# Side-chain changes in a minibinder against an HNH nuclease

The target is an HNH nuclease from Micrococcales.

Target sequence: MASDPRRANSTKRDRLKRRVWREENVCHLCGQWVDKRLPRYLPGSPTLDELVPISFGGSPFERENVRLCHFWCNRVRGTSPVSMARERLTNPPPRFGADGQRISTELEPVSSRSWLG

Starting binder sequence: PISKEEFEKVVVAMYELFKEYGFIKNESEKEEFIDDLIRDMRKMGEIESDEDAAEHREVARRALAQ

The two are predicted to dock like this:
């Protein structure tokens, strides 16, 4: 007998995730590189985003309907249209440090006069 | 599965960012943020039952009550 339908769905999702990780390198919403080595659930961590929501007939298990995304960008999009999310997430795009945390713009740091550092 | 301790850290960090960017302005939006995060973690297999989801929801509510 099947033990838990949610476990079966998580296995399909996990397999799809591994395929997307292999095939894509940038967040489809913000256009910035995604570091697949980050531990889960940091703002910069990789996750999956659905192009077409389930309510509009999209499948969370079909490769053609999922894309690589930062966890933060995915949360910002929520259920909004991709075009709205992209507009919000490319002007300016978010930045993430090597530790996966959101960082503010580096355009005017306190060390802007230090050209060597 | 995600521990309650790890979940709390994720919730607080993400909530603070969402508030900073103006995405959460009222209690309804806070509840939607919590619900969406839990739903995502159920899809990933980190939260496995309705009871576990209810416990994680209470952790989030308590952590974000400030």
């Amino acid at each position: 007998m099947a033990s838990d339908p949610r476990r079966a769905n998580s296995t399909k999702r996990d397999r799809l995730k591994r395929r997307v990780w292999r095939e894509e390198n940038v967040c489809h919403l913000c256009g910035q590189w995604v570091d697949k080595r980050l531990p889960r659930y940091l703002p910069g961590s990789p996750t999956l985003d659905e192009l077409v929501p389930i309510s509009f007939g999209g499948s969370p298990f079909e490769r053609e309907n999922v894309r690589l995304c930062h966890f933060w960008c995915n949360r910002v999009r929520g259920t909004s249209p991709v075009s709205m999310a992209r507009e919000r997430l490319t002007n300016p795009p978010p930045r993430f440090g090597a530790d996966g945390q959101r960082i503010s713009t580096e355009l005017e740091p306190v060390s802007s006069r230090s050209w060597l550092g | 599965p995600i521990s309650k301790e790890e979940f709390e850290k994720v919730v607080v960090a993400m909530y603070e960012l969402f508030k900073e960017y103006g995405f959460i302005k009222n209690e309804s939006e806070k509840e939607e943020f919590i619900d969406d995060l839990i739903r995502d973690m159920r899809k990933m297999g980190e939260i496995e039952s309705d009871e576990d989801a209810a416990e994680h929801r209470e952790v989030a509510r308590r952590a974000l009550a400030q």

All structures and binding outcomes here come from computed predictions, not from measurements.

## 1. Met14 and Met44

The first design changes the binder's methionine 14 to glutamate and methionine 44 to arginine. It would seem that the pair leaves predicted affinity far below that of the starting binder, our initial reference. Met14, in the first helix, lies against target Pro43, Phe71, Trp72 and Arg75, while Met44, in the second, only grazes target Arg13 and Tyr41. The variant cannot be placed reliably on the target. A carboxylate among largely nonpolar neighbours is a plausible cause, but the two changes are not separated here.

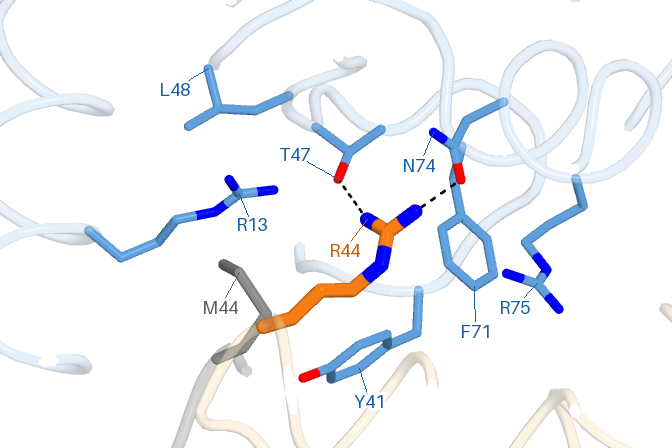
Methionine 44 to arginine near target Arg13, Tyr41, Thr47, Phe71 and Asn74, with the old side chain gray, the new one orange and target residues blue. Only one of the repeated predictions is pictured each time, with dashes for its possible hydrogen bonds; only those that persist from model to model count as bonds in the text.

## 2. Glu6 and Glu46

Changing glutamate 6 to isoleucine and glutamate 46 to arginine is predicted to weaken binding greatly. In the reference, Glu6 in the first helix and Glu46 in a loop each form a salt bridge with target Arg40, and Glu46 also rests against target Tyr41. No dependable complex emerges. Removing these negative charges and adding a positive one probably makes this region inhospitable to Arg40.

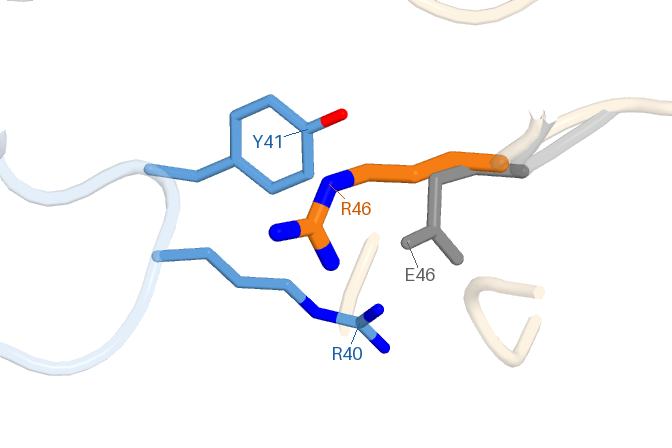
Glutamate 46 to arginine, overlaid on the reference pose, with target Arg40 and Tyr41.

## 3. Leu17

For leucine 17 to isoleucine, our calculations indicate that complex formation is strongly disfavored. Leu17, in the first helix, touches target Pro43, Trp72 and Arg102, and the variant has no well-defined binding position. Isoleucine is similarly nonpolar but branches closer to the backbone, which could alter the fit. The contacts do not explain so large an effect.

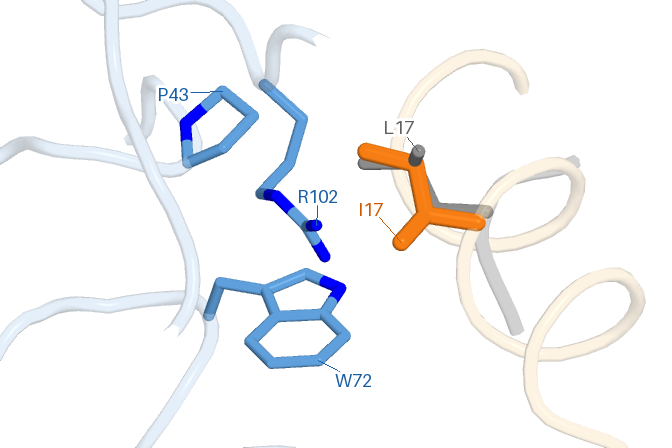
Leucine 17 to isoleucine, overlaid on the reference pose, with target Pro43, Trp72 and Arg102.

## 4. Leu17 and Met44

This design combines leucine 17 to isoleucine with methionine 44 to arginine. It would seem that together they leave predicted affinity higher, and both enter the reference. Ile17 stays against target Pro43 and Trp72 but loses Arg102. Where Met44 made only glancing contact, Arg44 lies along target Tyr41 and Phe71 and hydrogen bonds to Thr47 and Asn74, although it also approaches the like charge of Arg75. Elsewhere, binder Asp36 gains a salt bridge to that arginine, while binder Phe23 and Leu37 lose target Arg88 and Phe71, respectively.

Arg44 is the only difference from design 3, so it accounts for the recovery in this background. Its long chain and polar tip appear to suit a site that offers both aromatic rings and hydrogen-bond acceptors.

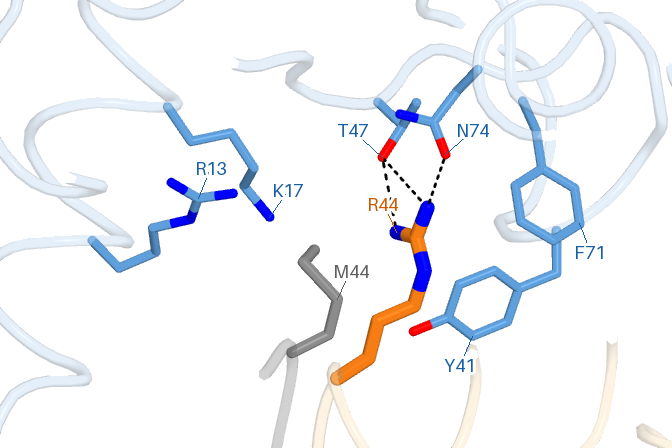
Methionine 44 to arginine, with target Tyr41, Thr47, Phe71 and Asn74.

## 5. Val10 and Gly45

Changing valine 10 to phenylalanine and glycine 45 to methionine sharply weakens predicted binding, and the binder's position becomes uncertain. In the reference, Val10 in the first helix fits against target Tyr41 and Phe71, whereas Gly45, in a loop, has no lasting target contact. A phenyl ring may crowd the target's aromatics, or the loop may need glycine's backbone freedom.

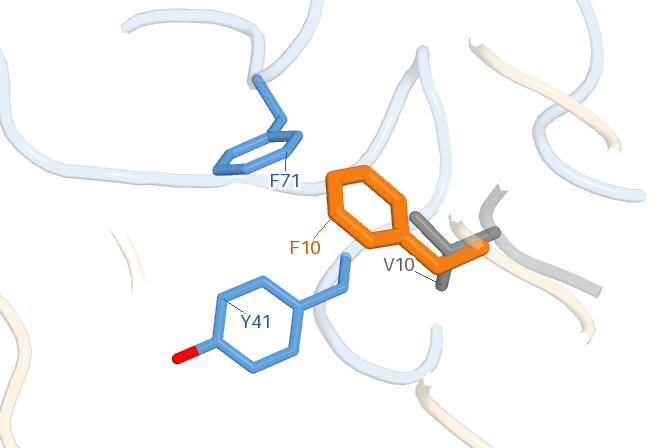
Valine 10 to phenylalanine, with target Tyr41 and Phe71.

## 6. Glu16 and Phe23

With glutamate 16 to alanine and phenylalanine 23 to tryptophan, our calculations indicate that complex formation is favored, and both changes are carried forward. Position 16, in the first helix, makes no persistent target contact before or after. In the loop between the helices, Phe23 touches only target Trp72, while Trp23 also reaches Val76. Binder Lys43 gains a salt bridge with target Glu50 as well. The larger ring plausibly covers more nonpolar surface, though alanine may also help by stabilizing the helix.

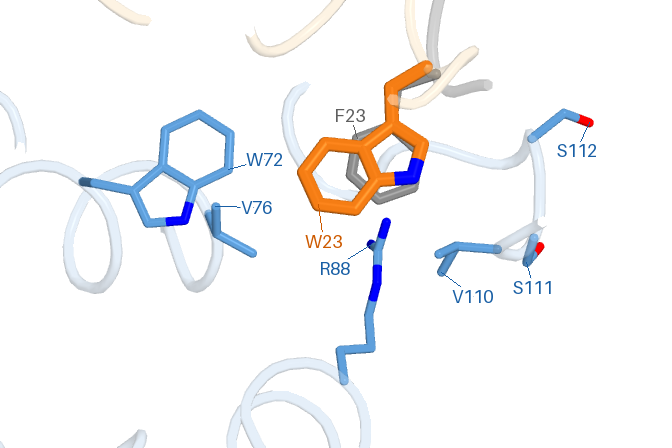
Phenylalanine 23 to tryptophan, with target Trp72, Val76 and Arg88.

## 7. Met41 and Glu46

Next come methionine 41 to glutamine and glutamate 46 to arginine. It would seem that these leave predicted affinity much lower, with no trustworthy bound arrangement. Binder Met41, in the second helix, sits against target Tyr41 and Phe71. Glu46 pairs with target Arg40 and both touches and hydrogen bonds to Tyr41. Glutamine makes a nonpolar contact polar, and arginine reverses a complementary charge, so either could be responsible.

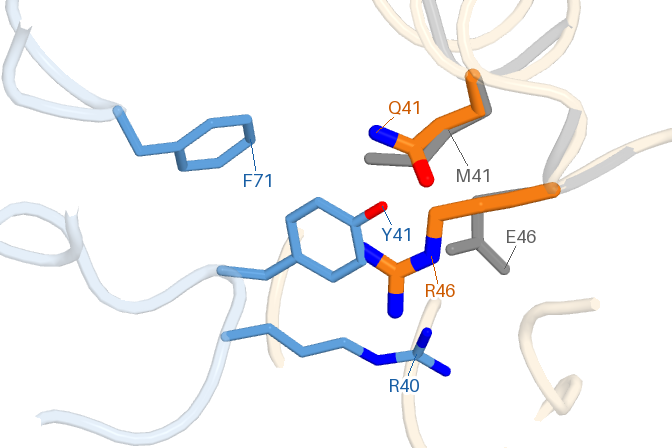
Glutamate 46 to arginine and methionine 41 to glutamine, overlaid on the reference pose, with target Arg40, Tyr41 and Phe71.

## 8. Glu20 and Glu46

Changing glutamate 20 to isoleucine and glutamate 46 to aspartate is expected to weaken binding substantially. Glu20, in the first helix, only brushes target Ser104, Thr105 and Leu107 in this reference, while Glu46 engages target Arg40 and Tyr41. The variant's placement is unresolved. Aspartate keeps the charge but may be too short to reach those partners, and the loss of a polar group at position 20 may matter too.

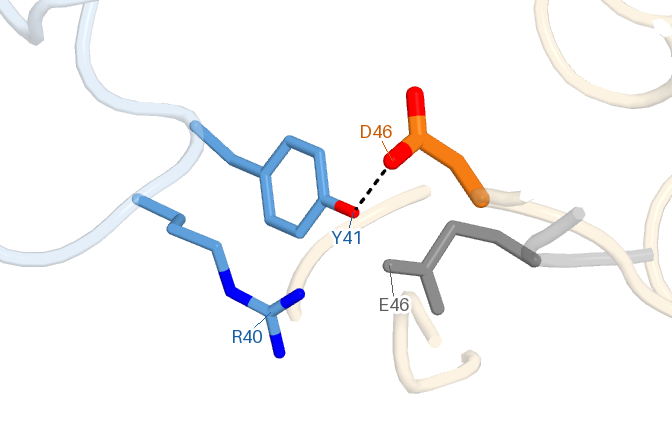
Glutamate 46 to aspartate, with target Arg40 and Tyr41.

## 9. Met41 and Glu48

For methionine 41 to proline and glutamate 48 to tyrosine, our calculations indicate that complex formation is heavily disfavored, and they yield no reliable complex. Proline removes the side chain that meets target Tyr41 and Phe71, and lacks the backbone hydrogen needed for regular helical bonding. Tyrosine cannot form the salt bridge that loop residue Glu48 makes with target Arg6. Helix distortion is a reasonable explanation, but it is not tested separately.

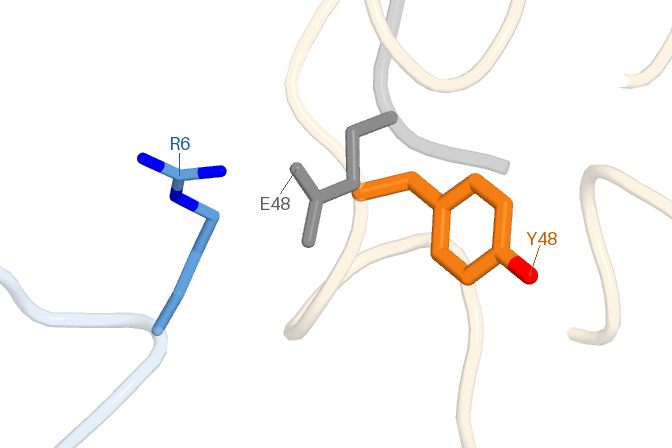
Glutamate 48 to tyrosine, with target Arg6.

## 10. Asp36

The sole change here is aspartate 36 to serine, in the second helix. It would seem that this leaves predicted affinity lower. The salt bridge to target Arg75 gives way to a hydrogen bond, and Ser36 also touches target Trp115 and Leu116, hydrogen bonding to the Trp115 backbone. Binder Met14 trades target Arg75 for Pro43, and binder Pro1 gains a backbone hydrogen bond to target Arg40. Binder Lys43 loses target Glu50 and Ile54. The new contacts apparently do not compensate for the lost charge pairs.

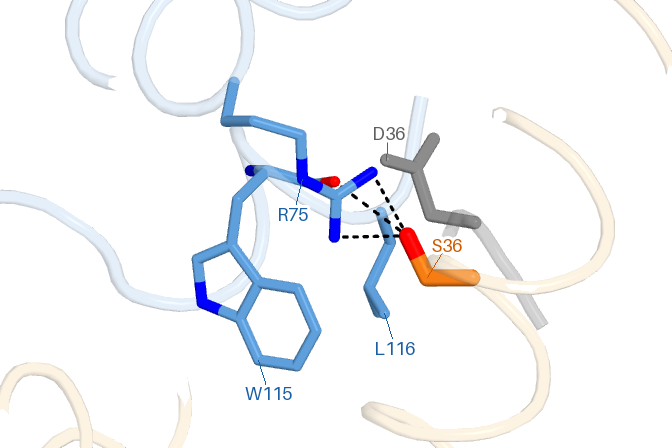
Aspartate 36 to serine, with target Arg75, Trp115 and Leu116.

## 11. Asp36 and Arg44

Combining aspartate 36 to serine with arginine 44 to methionine greatly weakens modelled binding. Serine again removes the charge opposite target Arg75, and methionine cannot supply Arg44's hydrogen bonds to target Thr47 and Asn74. Serine alone allowed a defined complex and a smaller decline, whereas this variant has no settled position. The comparison again points to the value of arginine at 44.

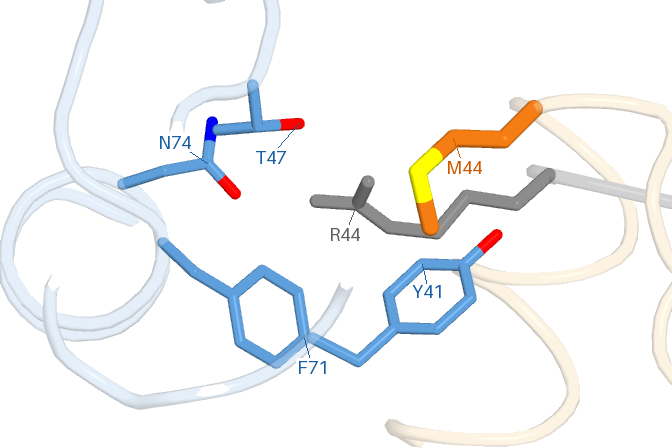
Arginine 44 to methionine, with target Tyr41, Thr47, Phe71 and Asn74.

## 12. Met14

For methionine 14 to glutamate on its own, our calculations indicate that complex formation is strongly disfavored. Met14 lies against target Phe71, Trp72 and Arg75, and the variant cannot be positioned with confidence. Despite the nearby arginine, this site seems to need a nonpolar group, probably because shielding a carboxylate from water is costly. The same change could have been enough to cause the decline in design 1.

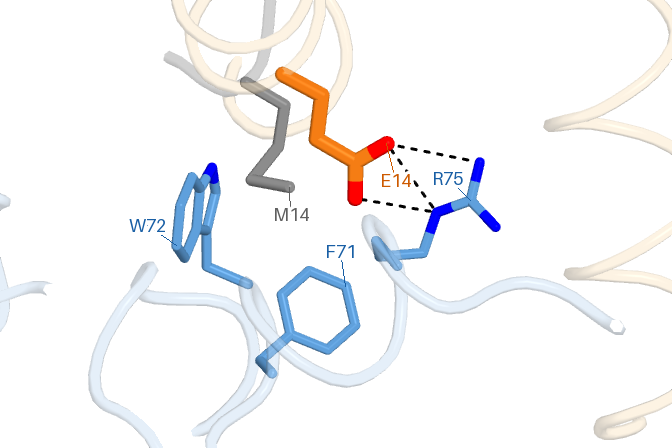
Methionine 14 to glutamate, with target Phe71, Trp72 and Arg75.

## 13. Met14 and Glu48

This design changes methionine 14 to leucine and glutamate 48 to leucine. It would seem that they leave predicted affinity about where it was, and the reference is retained. Leu14 preserves methionine's contacts with target Phe71, Trp72 and Arg75, consistent with a need for nonpolar character here. Leu48 gives up the salt bridge to target Arg6, and binder Tyr21 no longer leans on target Arg102. The Arg6 pairing therefore looks dispensable, unless the two changes offset each other.

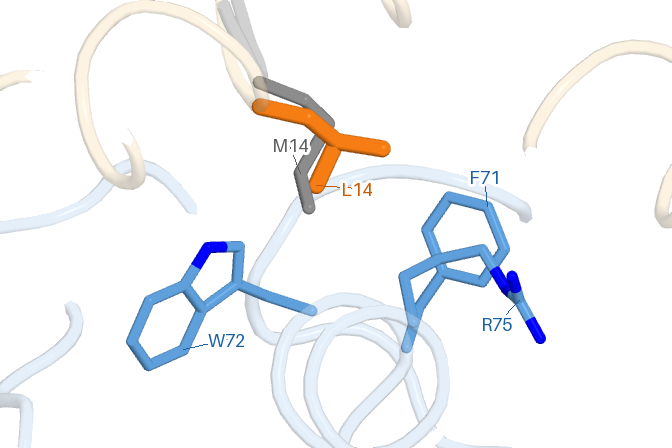
Methionine 14 to leucine, with target Phe71, Trp72 and Arg75.

## 14. Phe18 and Glu32

Changing phenylalanine 18 to tyrosine and glutamate 32 to glutamine is predicted to weaken binding. Phe18, in the first helix, meets target Trp72 and Val76, but Tyr18 keeps only Trp72. Position 32, in the second helix, has no regular target partner in either form. Binder Ala13 and Met14 gain contact with target Pro43, while binder Asp36 loses its salt bridge to Arg75 and binder Lys43 loses Glu50 and Ile54. The added hydroxyl may fit poorly and shift the binder, though the reduced negative charge could also contribute.

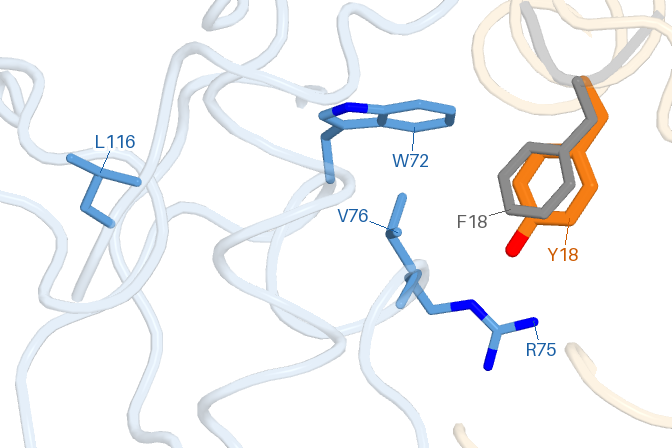
Phenylalanine 18 to tyrosine, with target Trp72, Arg75 and Val76.

## 15. Phe33

For phenylalanine 33 to leucine, our calculations indicate that complex formation is favored, and this design becomes the reference. Neither side chain at this second-helix position makes sustained contact with the target. However, binder Ala13 now touches target Pro43, and binder Leu37 touches target Arg75. The effect appears indirect: a smaller side chain may let the helices settle into a better fit.

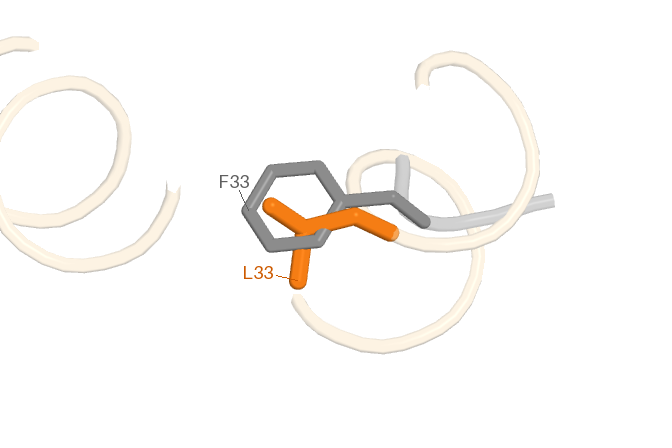
Phenylalanine 33 to leucine, with no target residue close enough to be drawn.

## 16. Glu20

Here glutamate 20 is changed to tryptophan. It would seem that this leaves predicted affinity far lower. In the current reference, Glu20 forms a salt bridge with target Arg102 and a hydrogen bond with Ser104. Trp20 makes neither and rests against target Glu108 instead. Binder Ala13 loses target Pro43, while binder Pro1 gains a backbone hydrogen bond to target Arg40. A bulky ring appears to be a poor substitute for a carboxylate beside this polar loop.

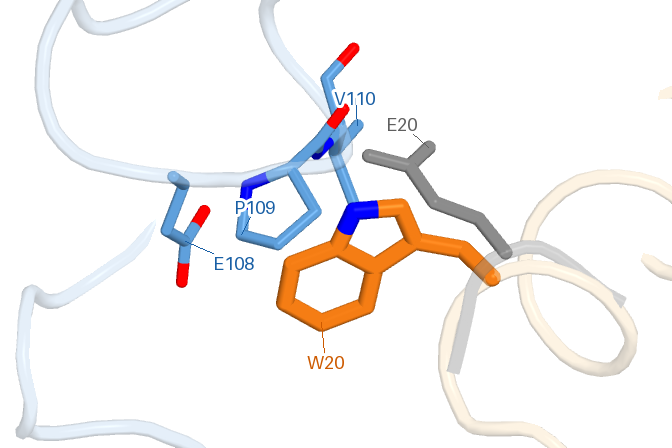
Glutamate 20 to tryptophan, with the earlier binder overlaid on the new pose, near target Glu108, Pro109 and Val110.

## 17. Val10 and Glu20

Changing valine 10 to phenylalanine and glutamate 20 to arginine markedly weakens predicted binding, leaving the binder's placement in doubt. Phenylalanine again adds bulk where Val10 meets target Tyr41 and Phe71. Arginine puts a positive charge where Glu20 engages target Arg102 and Ser104. Crowding and repulsion are both plausible, and this design does not distinguish them.

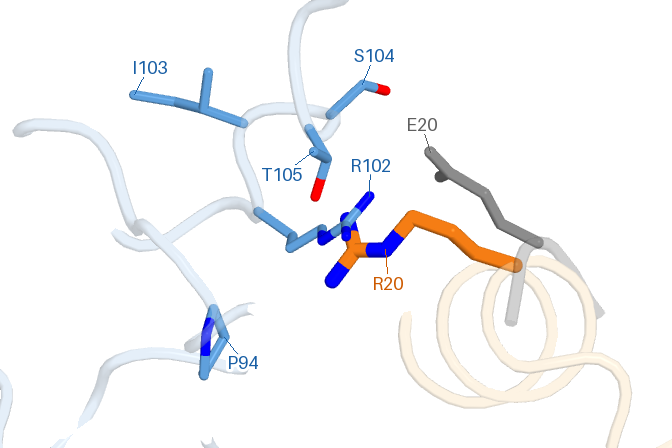
Glutamate 20 to arginine, overlaid on the reference pose, with target Arg102 and Ser104.

## The resulting binder and the target's preferences

Design 15 is the best overall, with a confidently modelled interface and predicted binding far stronger than at the start. It carries Ala16, Ile17, Trp23, Leu33 and Arg44.

Final binder sequence: PISKEEFEKVVVAMYAIFKEYGWIKNESEKEELIDDLIRDMRKRGEIESDEDAAEHREVARRALAQ

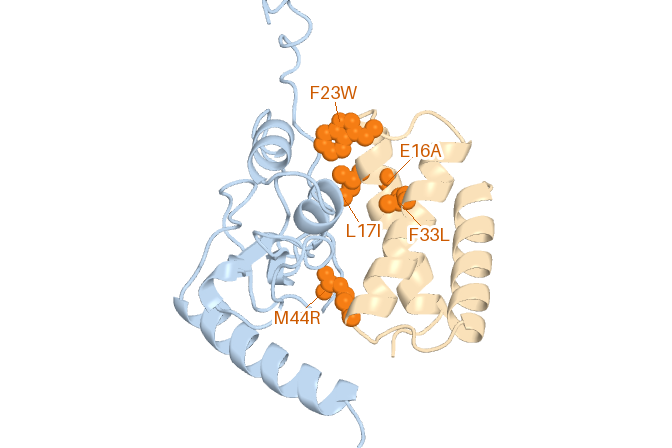
The final complex, with the target pale blue, the binder pale orange and the side chains that differ from the start shown as orange spheres.

The predictions favor nonpolar cover over target Tyr41, Pro43, Phe71, Trp72 and Val76. Binder Val10 and Met41 meet Tyr41 and Phe71, and Met14 spans Phe71 and Trp72, where leucine also appears acceptable. Ile17, Phe18, Tyr21 and Trp23 gather around Trp72, although isoleucine is favored only in designs that also carry Arg44. Behind the interface, leucine is preferred to phenylalanine at 33.

Around this nonpolar centre, the predictions favor matched polar groups. Binder Glu6 and Glu46 pair with target Arg40, binder Glu20 with Arg102, and binder Asp36 and Asp40 with Arg75. Positive residues suit particular sites: binder Lys43 pairs with target Glu50, and binder Arg44 hydrogen bonds to Thr47 and Asn74.

The clearest things to avoid are glutamate at 14, tryptophan at 20, serine at 36 and a return to methionine at 44. Phenylalanine at 10, tyrosine at 18, glutamine or proline at 41, and replacing Glu6 or Glu46 also accompany weaker predicted binding, but each is tested only alongside another change.